The target was the chalcone isomerase domain-containing protein from Aquabacterium, shown here as a sequence that may be only one domain of it.

Target sequence: MNRSRLATAALVACLTFTANSALAVREVGAARFEDTHAVAGQNLVLNGAGMRVKMIIKVYAVALYLPRKEATTAGVLAQGGPKRIQIVMLRDVPADKLGESLVDGIKANTTESERGALQARIDELEKAMIALGEARKGAMIQLDYLPGTGTRITLSGRPVMRDVPGEDFYRALLKIWLGDKPADGDLRARMLGAD
Starting nanobody, numbered sequentially from its first residue: QVQLQESGGGLVQAGGSLRLSCAASEHISNPEVAGWFRQAPGKEREFVAAIELSGGSTYYADSVKGRFTISRDNAKRTQYLQMSSLKPEDTAVYYCAALVKERRGTAYRDKFYWGQGTQVTVSS

In silico complex, binder last:
């Protein structure tokens, strides 16, 4: 009797038994963020998550997903590969106001030269957001960087606009939260991994 | 320069009512959120009430819900806190606050403004 056949059968059973189906979830207010997401065929890890708060009003929760964790803005901006910013609305917001906030964040965190290169794409983003109407409580907005394609933006699974070419545009989106002039410094720290 | 100015504080007996006002005396653009906070001696400043200018949604700390009402007259750039059924534990300095989008170069950024505070004392 060969012990290798018994060991093979036990190994197969152990592999099927050890399949991990448990998902860890980071809770931010009422929003739940999984520890990983597949984007462009690559598993991304949750880098950090926090809440956009205006005075005491909880507007949205947001999480940053990266190929590997980074604790600094420079590290995030330098990291290649796919990326996800995942927003979960904690209240109803007119989509044009949300778009206005995105554009304001880009302008606050980019140089005049960078904005010159980005302006047509910023204008397209603003027009697309105006056309959407409202981002309802519980709606999910995903800002994905897809290497070779560019930036893809969806609202609750529906495309907001055509894909936007250029990694420079996605770096500008990242700076909305991670730049030197964030609207919410605590949120910046949490997206970079602070607890 | 003073940008938010509270008025209407004072001494009131328990069970009584008081209305606080806060006028924007500087060129503050319409705030996104107007609010009231308070600080009792030896305690941290705590949230009391807020109102969003767009849509008029209101928010209250649990300790004041049902007794206090926030409102705003946008034409006068004045926010109000109507306080009723006052309790000795409501004794504090009350601060008005405003969250304003301000122009910084080519973009708008959030900025918080605070008033100087007005004393409310509730005697039993």
């Amino acid at each position: 009797m060969n012990r290798s056949r018994l060991a093979t059968a036990a190994l197969v059973a152990c592999l099927t038994f050890t399949a991990n189906s448990a998902l860890a979830v980071r809770e931010v207010g009422a929003a739940r963020f999984e520890d990983t997401h597949a984007v462009a065929g690559q598993n991304l890890v949750l880098n950090g998550a926090g809440m956009r708060v205006k005075m005491i009003i909880k507007v949205y929760a947001v999480a940053l997903y990266l190929p590997r964790k980074e604790a600094t803005t420079a590290g995030v901006l330098a990291q290649g590969g796919p990326k996800r910013i995942q927003i979960v609305m904690l209240r109803d917001v007119p989509a044009d106001k949300l778009g206005e906030s995105l554009v304001d964040g880009i302008k606050a965190n980019t140089t005049e030269s960078e904005r010159g290169a980005l302006q047509a794409r910023i204008d397209e983003l603003e027009k697309a957001m105006i056309a959407l109407g409202e981002a309802r409580k519980g709606a999910m907005i995903q800002l994905d960087y897809l290497p070779g394609t560019g930036t893809r933006i969806t609202l609750s699974g529906r495309p907001v606009m055509r894909d936007v070419p250029g990694e420079d545009f996605y770096r500008a989106l990242l700076k909305i939260w991670l730049g030197d002039k964030p609207a919410d410094g605590d949120l910046r720290a949490r997206m970079l991994g602070a607890d | 320069q003073v940008q938010l100015q509270e008025s209407g504080g004072g001494l009131v007996q328990a069970g009584g009512s008081l209305r606080l006002s806060c006028a924007a005396s500087e060129h503050i653009s319409n705030p996104e959120v107007a609010g009231w906070f308070r600080q009792a001696p030896g305690k941290e400043r705590e949230f009391v009430a807020a109102i969003e200018l767009s849509g008029g949604s209101t928010y209250y700390a649990d300790s004041v819900k049902g007794r206090f009402t926030i409102s705003r007259d946008n034409a006068k750039r004045t926010q109000y806190l109507q306080m009723s059924s006052l309790k000795p534990e409501d004794t504090a300095v009350y601060y008005c606050a405003a969250l304003v989008k301000e122009r910084r170069g080519t973009a708008y950024r959030d900025k918080f403004y605070w008033g100087q505070g007005t004393q409310v004392t509730v005697s039993s």

Every structure and every binding effect described below came out of a computation; none was measured in the laboratory.

The first design carried the substitution Thr106Val in CDR3 of the binder. In the starting nanobody, Thr106 sat at the edge of the interface and made only slight contact with Lys107 and Arg115 of the target. The substitution was favored by the calculation, and Val106 was carried forward as part of the baseline. The new side chain rested more firmly against target Lys107. Valine is close to threonine in size but lacks its hydroxyl group, so a likely reason is that a nonpolar side chain suited the hydrocarbon part of the lysine better.

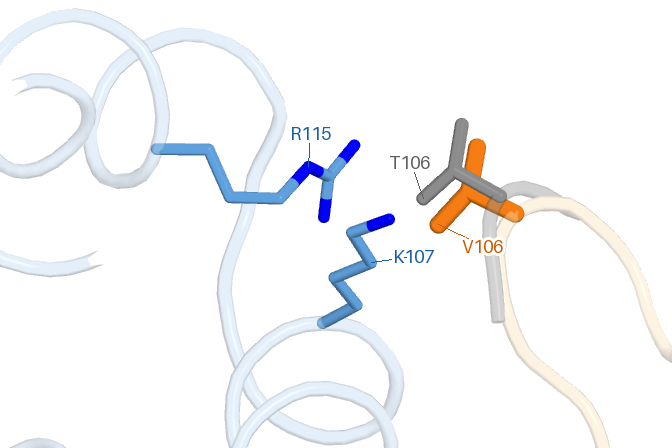
Close-up of Thr106Val, with the old side chain in gray, the new one in orange and target residues Lys107 and Arg115 in blue. Dashes in these pictures mark polar contacts in a single prediction; a bond that most other predictions lack is treated as absent in the text.

Leu99Ser was made next, also in CDR3. Leu99 of the baseline lay against Lys54, a residue on one of the target's strands. The calculation disfavored the serine, and the baseline was kept. Ser99 had lost the contact with Lys54 and only grazed target Met55, while binder Arg109 gained a hydrogen bond to the backbone of target Pro182. That gain evidently did not compensate. Serine is small and polar, and probably covered too little of this surface.

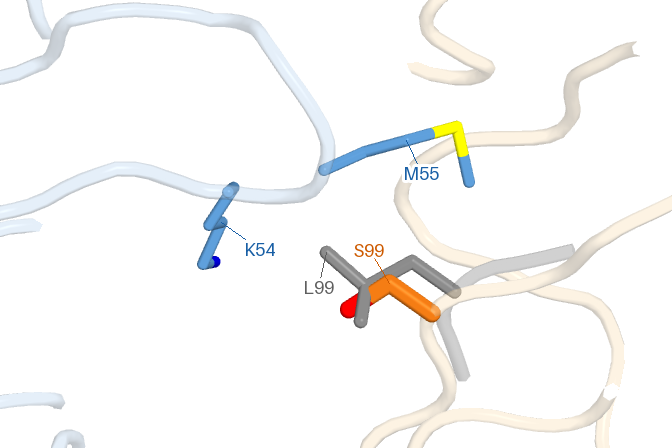
Close-up of Leu99Ser, with target residues Lys54 and Met55.

Another design tested Leu99Gly, removing the side chain that had rested on target Lys54. This substitution was strongly disfavored by the calculation, and the baseline stood. No binding arrangement was predicted with confidence, so there were no new contacts to interpret. Glycine has no side chain with which to cover the target, and it also tends to make a loop more flexible; either property could have contributed.

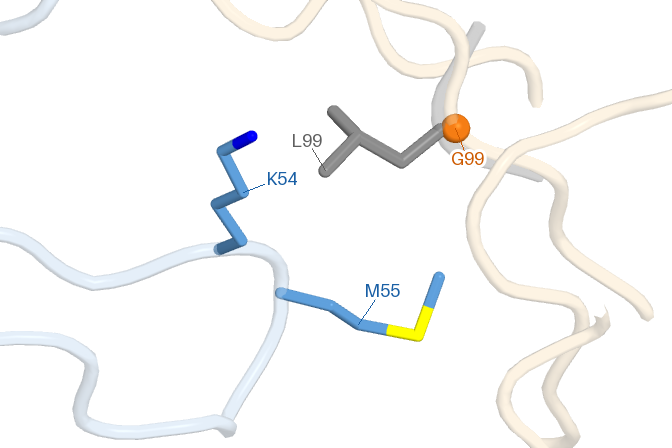
Close-up of the Leu99Gly variant laid onto the earlier design's pose, with target residues Lys54 and Met55.

In the design with Leu99Trp, the same leucine, in contact with target Lys54, was exchanged for a much larger aromatic residue. The calculation neither favored nor disfavored it to any clear degree, and Leu99 was retained. Trp99 reached both Lys54 and Met55 of the target, and binder Arg109 gained a hydrogen bond to the backbone of Pro182. Against this, binder Lys101 lost its salt bridge with target Glu100, and Arg109 lost its contact with Ala183. The added hydrophobic contact may have been offset by these losses.

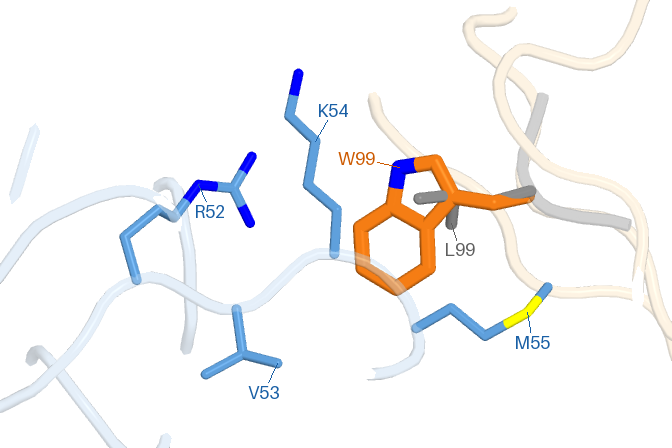
Close-up of Leu99Trp, with target residues Arg52, Val53, Lys54 and Met55.

Two substitutions were combined in the following design: Glu32Ile in CDR1 and Phe112Ile in CDR3. Glu32 had formed a salt bridge with target Lys54, and Phe112 had lain against target Met55. Together they were disfavored by the calculation, and neither entered the baseline. Ile32 made no lasting contact with the target, and Ile112 touched Met55 only lightly. Isoleucine cannot pair with a lysine's charge, and it is smaller than phenylalanine, so both changes plausibly did harm, but the design could not apportion it.

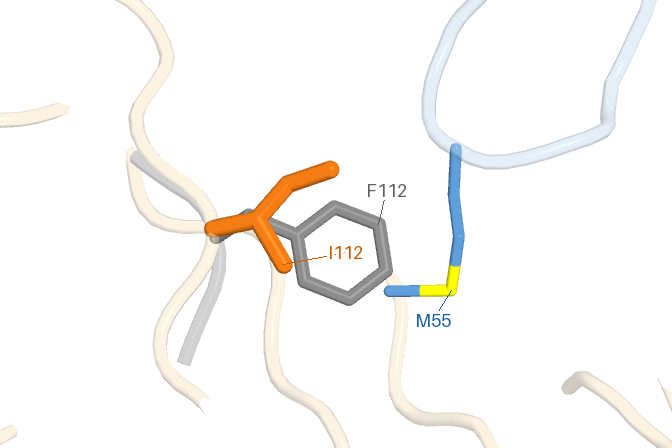
Close-up of Phe112Ile, with target residue Met55.

Ala98Gln and Val106Gly, both in CDR3, were also tried as a pair. Ala98 had been only lightly in contact with target Met55, whereas Val106 lay against target Lys107. The pair was disfavored by the calculation, leaving the baseline as it was. Gln98 touched Met55 no more than alanine had, and Gly106 kept only a trace of contact with Lys107. Binder Lys101 lost its salt bridge with Glu100, and Arg109 lost its contacts with Ala108 and the backbone of Lys181. Loss of the valine side chain is a plausible contributor, although the two effects were not separated.

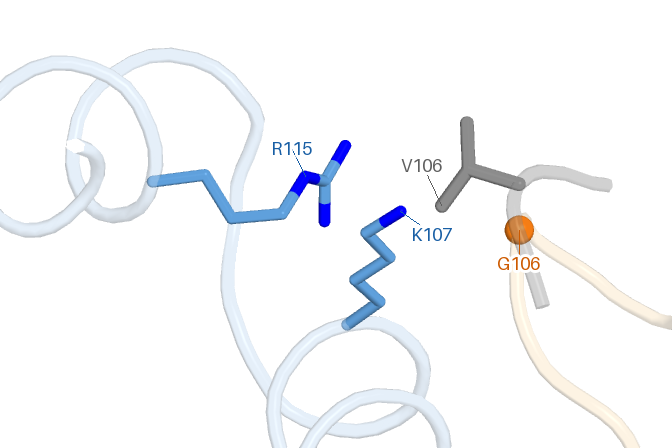
Close-up of Val106Gly, with target residues Lys107 and Arg115.

A further CDR3 pair consisted of Ala97Phe and Arg109Tyr. Ala97 had made slight contact with target Met55; Arg109 had lain against Ala108 and Ala183 of the target, its side chain hydrogen-bonded to the backbone of Lys181. The calculation strongly disfavored the combination, and both original residues stayed. No dependable pose was predicted, so the new contacts are unknown. Phenylalanine is far bulkier than alanine, and tyrosine lacks arginine's charge, but which change mattered more was left open.

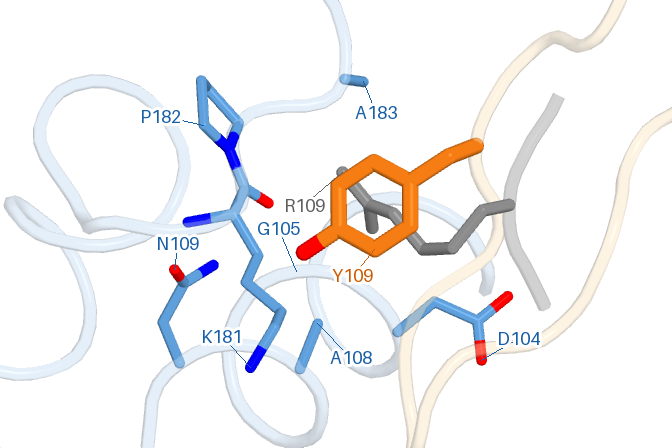
Close-up of Arg109Tyr laid onto the earlier design's pose, with target residues Asp104, Gly105, Ala108, Asn109, Lys181, Pro182 and Ala183.

Position 99 was then given a positive charge by Leu99Lys, in place of the leucine resting on target Lys54. Strong disfavor was the result of the calculation, and the leucine remained in the baseline. The prediction again gave no reliable pose. The probable reason is electrostatic: a lysine here would have been placed near another lysine, and like charges repel.

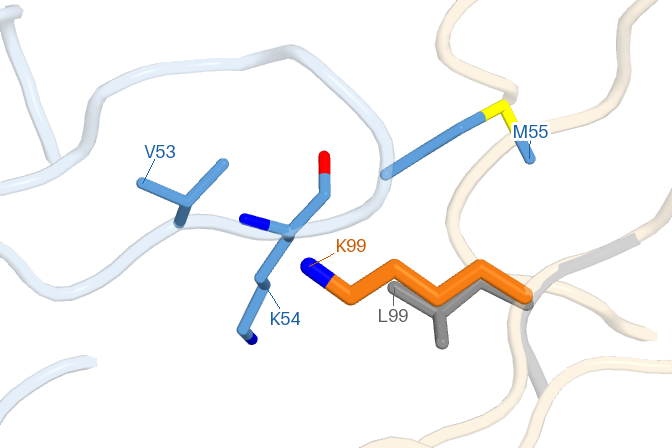
Close-up of the Leu99Lys variant laid onto the earlier design's pose, with target residues Val53, Lys54 and Met55.

Leu99Asn put a neutral, polar side chain at the same CDR3 position, where leucine had covered target Lys54. It too was disfavored by the calculation, though less severely than the lysine, and the baseline did not change. Asn99 made only faint contact with Lys54 and Met55. Binder Arg109 gained a hydrogen bond to the backbone of Pro182 but lost its contact with Ala183. As with serine, a polar side chain probably replaced leucine's hydrophobic contact poorly.

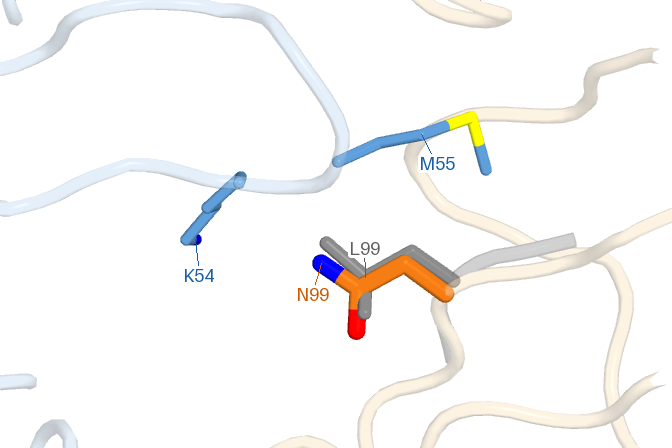
Close-up of Leu99Asn, with target residues Lys54 and Met55.

The design with Ala98Met lengthened a CDR3 side chain that had made only slight contact with target Met55. By the calculation it was neither favored nor disfavored, and Ala98 was kept. Met98 also met Met55 only slightly. The extra length therefore brought little new contact, which is consistent with the neutral result.

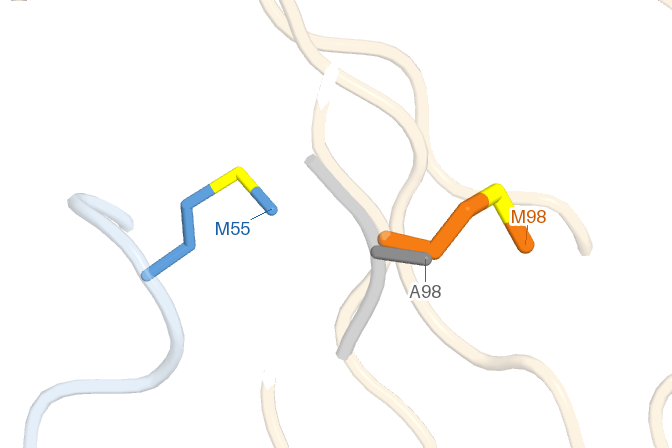
Close-up of Ala98Met, with target residue Met55.

In CDR1, Val33Thr altered a residue that lay against Met55 and Ile57 of the target. The substitution was strongly disfavored by the calculation, so Val33 remained. No trustworthy pose was obtained, and the contacts of Thr33 could not be described. Valine and threonine are similar in size, which suggests that the added polarity, set against a hydrophobic patch, was the problem.

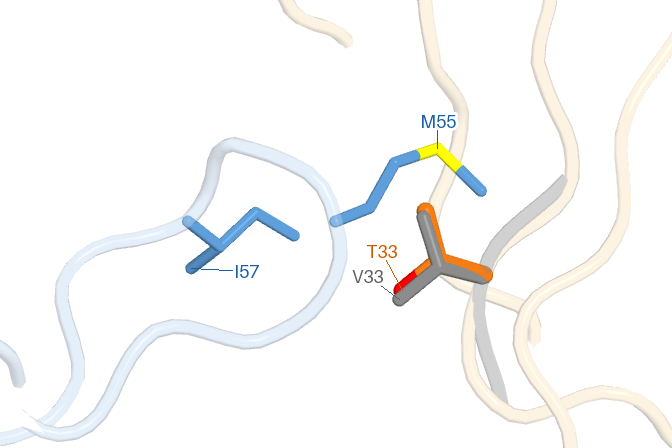
Close-up of the Val33Thr variant laid onto the earlier design's pose, with target residues Met55 and Ile57.

Arg109Glu and Asp110Glu were introduced together in CDR3. Arg109 had touched Ala108 and Ala183 and hydrogen-bonded to the backbone of Lys181, while Asp110 had formed a salt bridge with target Arg52. The calculation found this design about equal to the baseline, which was left in place. Glu109 formed a salt bridge with target Lys181, and Glu110 paired with both Arg52 and Lys54. Elsewhere, binder Arg104 came close to the like charge of Lys181, Val106 moved from Lys107 to Arg115, and Tyr108 came to rest on Asp104. New charge pairs may have made up for the lost arginine contacts, but the individual effects remained unknown.

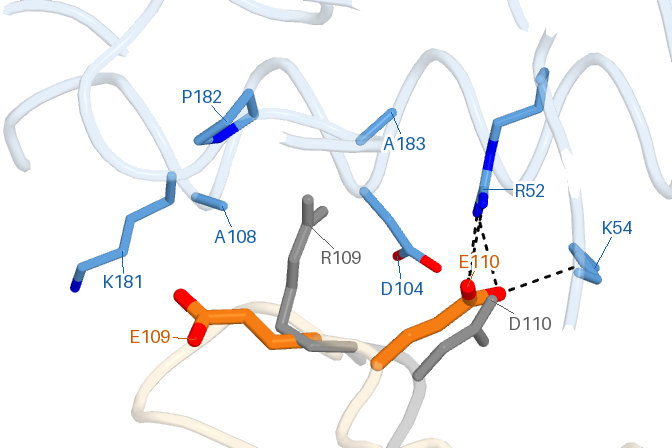
Close-up of Arg109Glu and Asp110Glu, with target residues Arg52, Lys54, Asp104, Ala108, Lys181, Pro182 and Ala183.

Tyr59Leu was made in CDR2, where the tyrosine lay across Ile56 and Ile57 of the target. The calculation disfavored it, and Tyr59 was retained. Leu59 still covered Ile56 but no longer Ile57. Leucine is hydrophobic but smaller than tyrosine and not aromatic, so reduced coverage is the likely explanation.

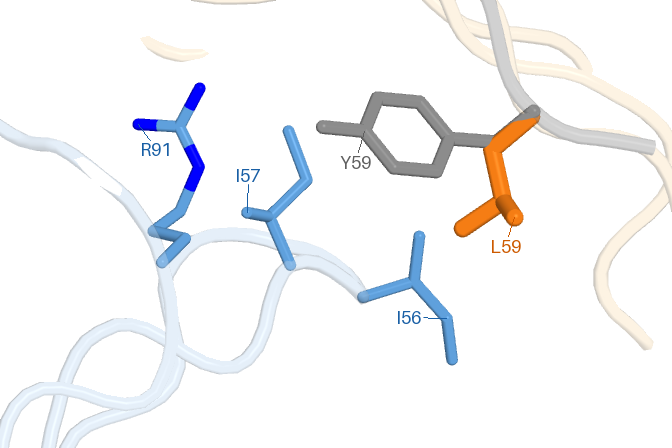
Close-up of Tyr59Leu, with target residues Ile56, Ile57 and Arg91.

With Asp110Leu, the CDR3 aspartate that formed a salt bridge with target Arg52 was replaced by a hydrophobic residue. This was strongly disfavored by the calculation, and the aspartate stayed in the baseline. No pose could be relied upon. Leucine cannot balance the positive charge of Arg52, and the loss of that pairing probably weighed heavily.

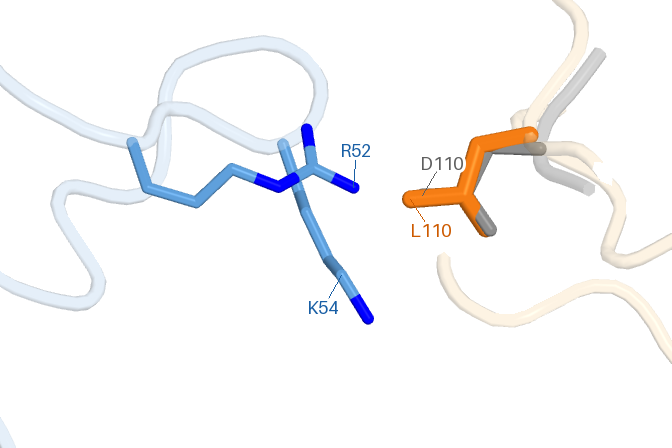
Close-up of the Asp110Leu variant laid onto the earlier design's pose, with target residues Arg52 and Lys54.

Val33Ile returned to the CDR1 position in contact with target Met55 and Ile57, this time with a slightly larger hydrophobic side chain. It was favored by the calculation, and Ile33 joined Val106 in the baseline. Ile33 kept the contacts with Met55 and Ile57 and also reached Lys54. The likely gain was additional hydrophobic coverage without any added polarity.

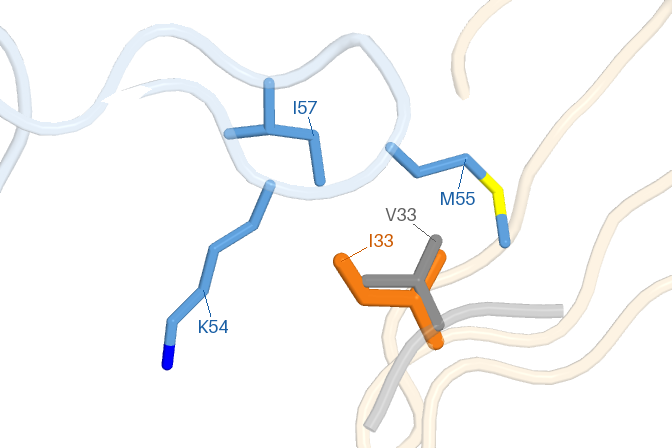
Close-up of Val33Ile, with target residues Lys54, Met55 and Ile57.

The CDR3 substitutions Tyr108Arg and Lys111Tyr were made together on this new baseline. Tyr108 had hydrogen-bonded through its backbone to target Asp104, and Lys111 had no steady contact with the target. The pair was favored by the calculation, and both residues were carried forward. Arg108 formed salt bridges with Glu100 and Asp104, whereas Tyr111 still made no steady contact. Arg109 now lay against Lys181 but lost its hydrogen bond there; Lys101 gave up its salt bridge with Glu100 and sat near the like charge of Lys54; and Glu32 lost some contact with Lys54. Arginine's charge suits this acidic patch, but the contribution of Tyr111 was not isolated.

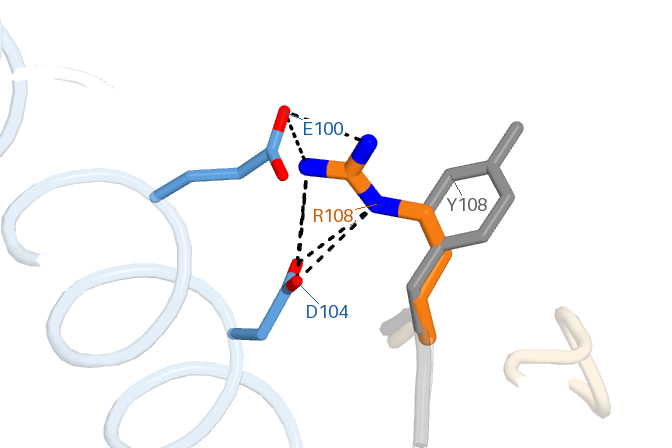
Close-up of Tyr108Arg, with target residues Glu100 and Asp104.

Tyr59Trp enlarged the CDR2 aromatic residue that covered target Ile56 and Ile57. The calculation showed no clear preference either way, and the baseline kept its tyrosine. Trp59 held both isoleucines and added contact with Arg91. Binder Glu32 also gained contact with Lys54, but Glu52 lost its contact with Ile57, and Asp110 lost its salt bridge with Lys54. Gains and losses may simply have cancelled.

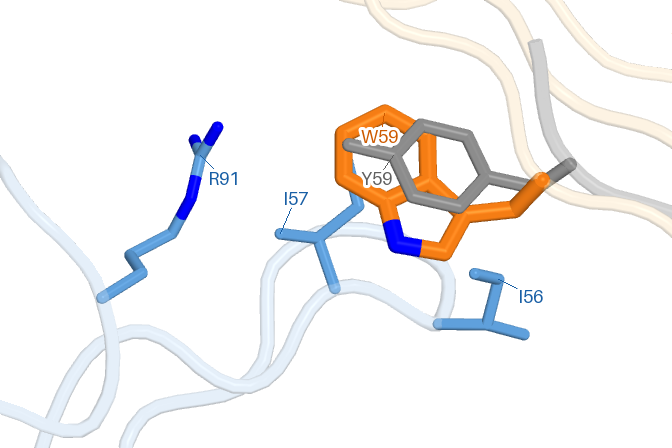
Close-up of Tyr59Trp, with target residues Ile56, Ile57 and Arg91.

Arg108Lys exchanged one positively charged CDR3 residue for another, where the arginine had formed salt bridges with target Glu100 and Asp104. The substitution was neither favored nor disfavored by the calculation, and Arg108 was kept. Lys108 showed only a backbone hydrogen bond to Asp104, with no salt bridge. The contacts do not explain why so little changed; retention of the positive charge near the acidic residues is one possibility.

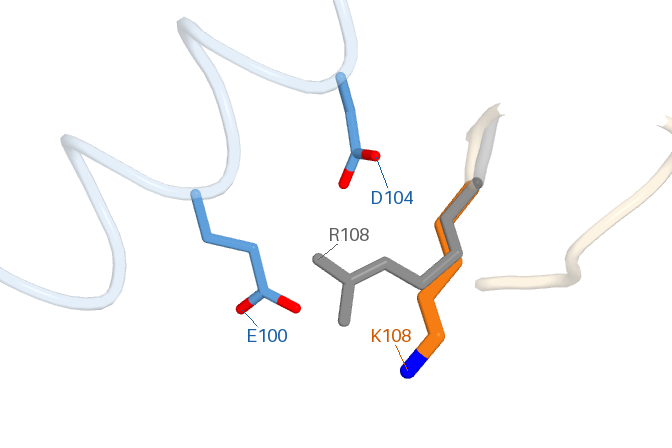
Close-up of Arg108Lys, with target residues Glu100 and Asp104.

The overall best design therefore combined Val33Ile, Thr106Val, Tyr108Arg and Lys111Tyr, and was strongly favored by the calculation over the starting nanobody.

Sequence of the best design: QVQLQESGGGLVQAGGSLRLSCAASEHISNPEIAGWFRQAPGKEREFVAAIELSGGSTYYADSVKGRFTISRDNAKRTQYLQMSSLKPEDTAVYYCAALVKERRGVARRDYFYWGQGTQVTVSS

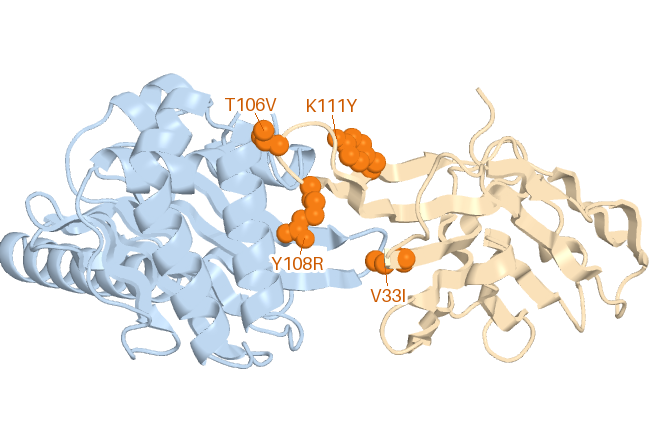
The whole final complex, with the target in pale blue, the binder in pale orange and the side chains that differ from the start as orange spheres.

Taken together, the predictions favored a binder that set hydrophobic side chains on the target's Lys54 to Ile57 stretch and surrounded them with matched charges. At position 33, a branched, purely hydrophobic residue was preferred, isoleucine over valine, and threonine was to be avoided. Position 59 called for a large aromatic residue: tyrosine and tryptophan were about equal, and leucine was worse. Position 99 called for a sizeable hydrophobic residue, with leucine and tryptophan again about equal; serine and asparagine were poorer, and glycine and lysine poorer still.

Position 110 appeared to need an acid facing target Arg52. Aspartate served well and leucine did not, while glutamate was tolerated in a design that also changed position 109. At position 108, a positive charge near target Glu100 and Asp104 was compatible with the best predictions, as either arginine or lysine, though the arginine's benefit was never separated from that of Tyr111. Valine was preferred to threonine at position 106 beside target Lys107, and glycine there was unfavorable only in combination with Ala98Gln.

Other positions were less certain. Position 98 gained nothing from methionine. Glu32 and Phe112 appeared useful, but were replaced only together, and the strongly disfavored Arg109Tyr was tested only alongside Ala97Phe. Glu52, which paired with target Arg91, was never varied. Overall, the predictions advised against polar or undersized side chains on the hydrophobic stretch, against a positive charge at position 99 beside target Lys54, and against the loss of the acid that faced target Arg52.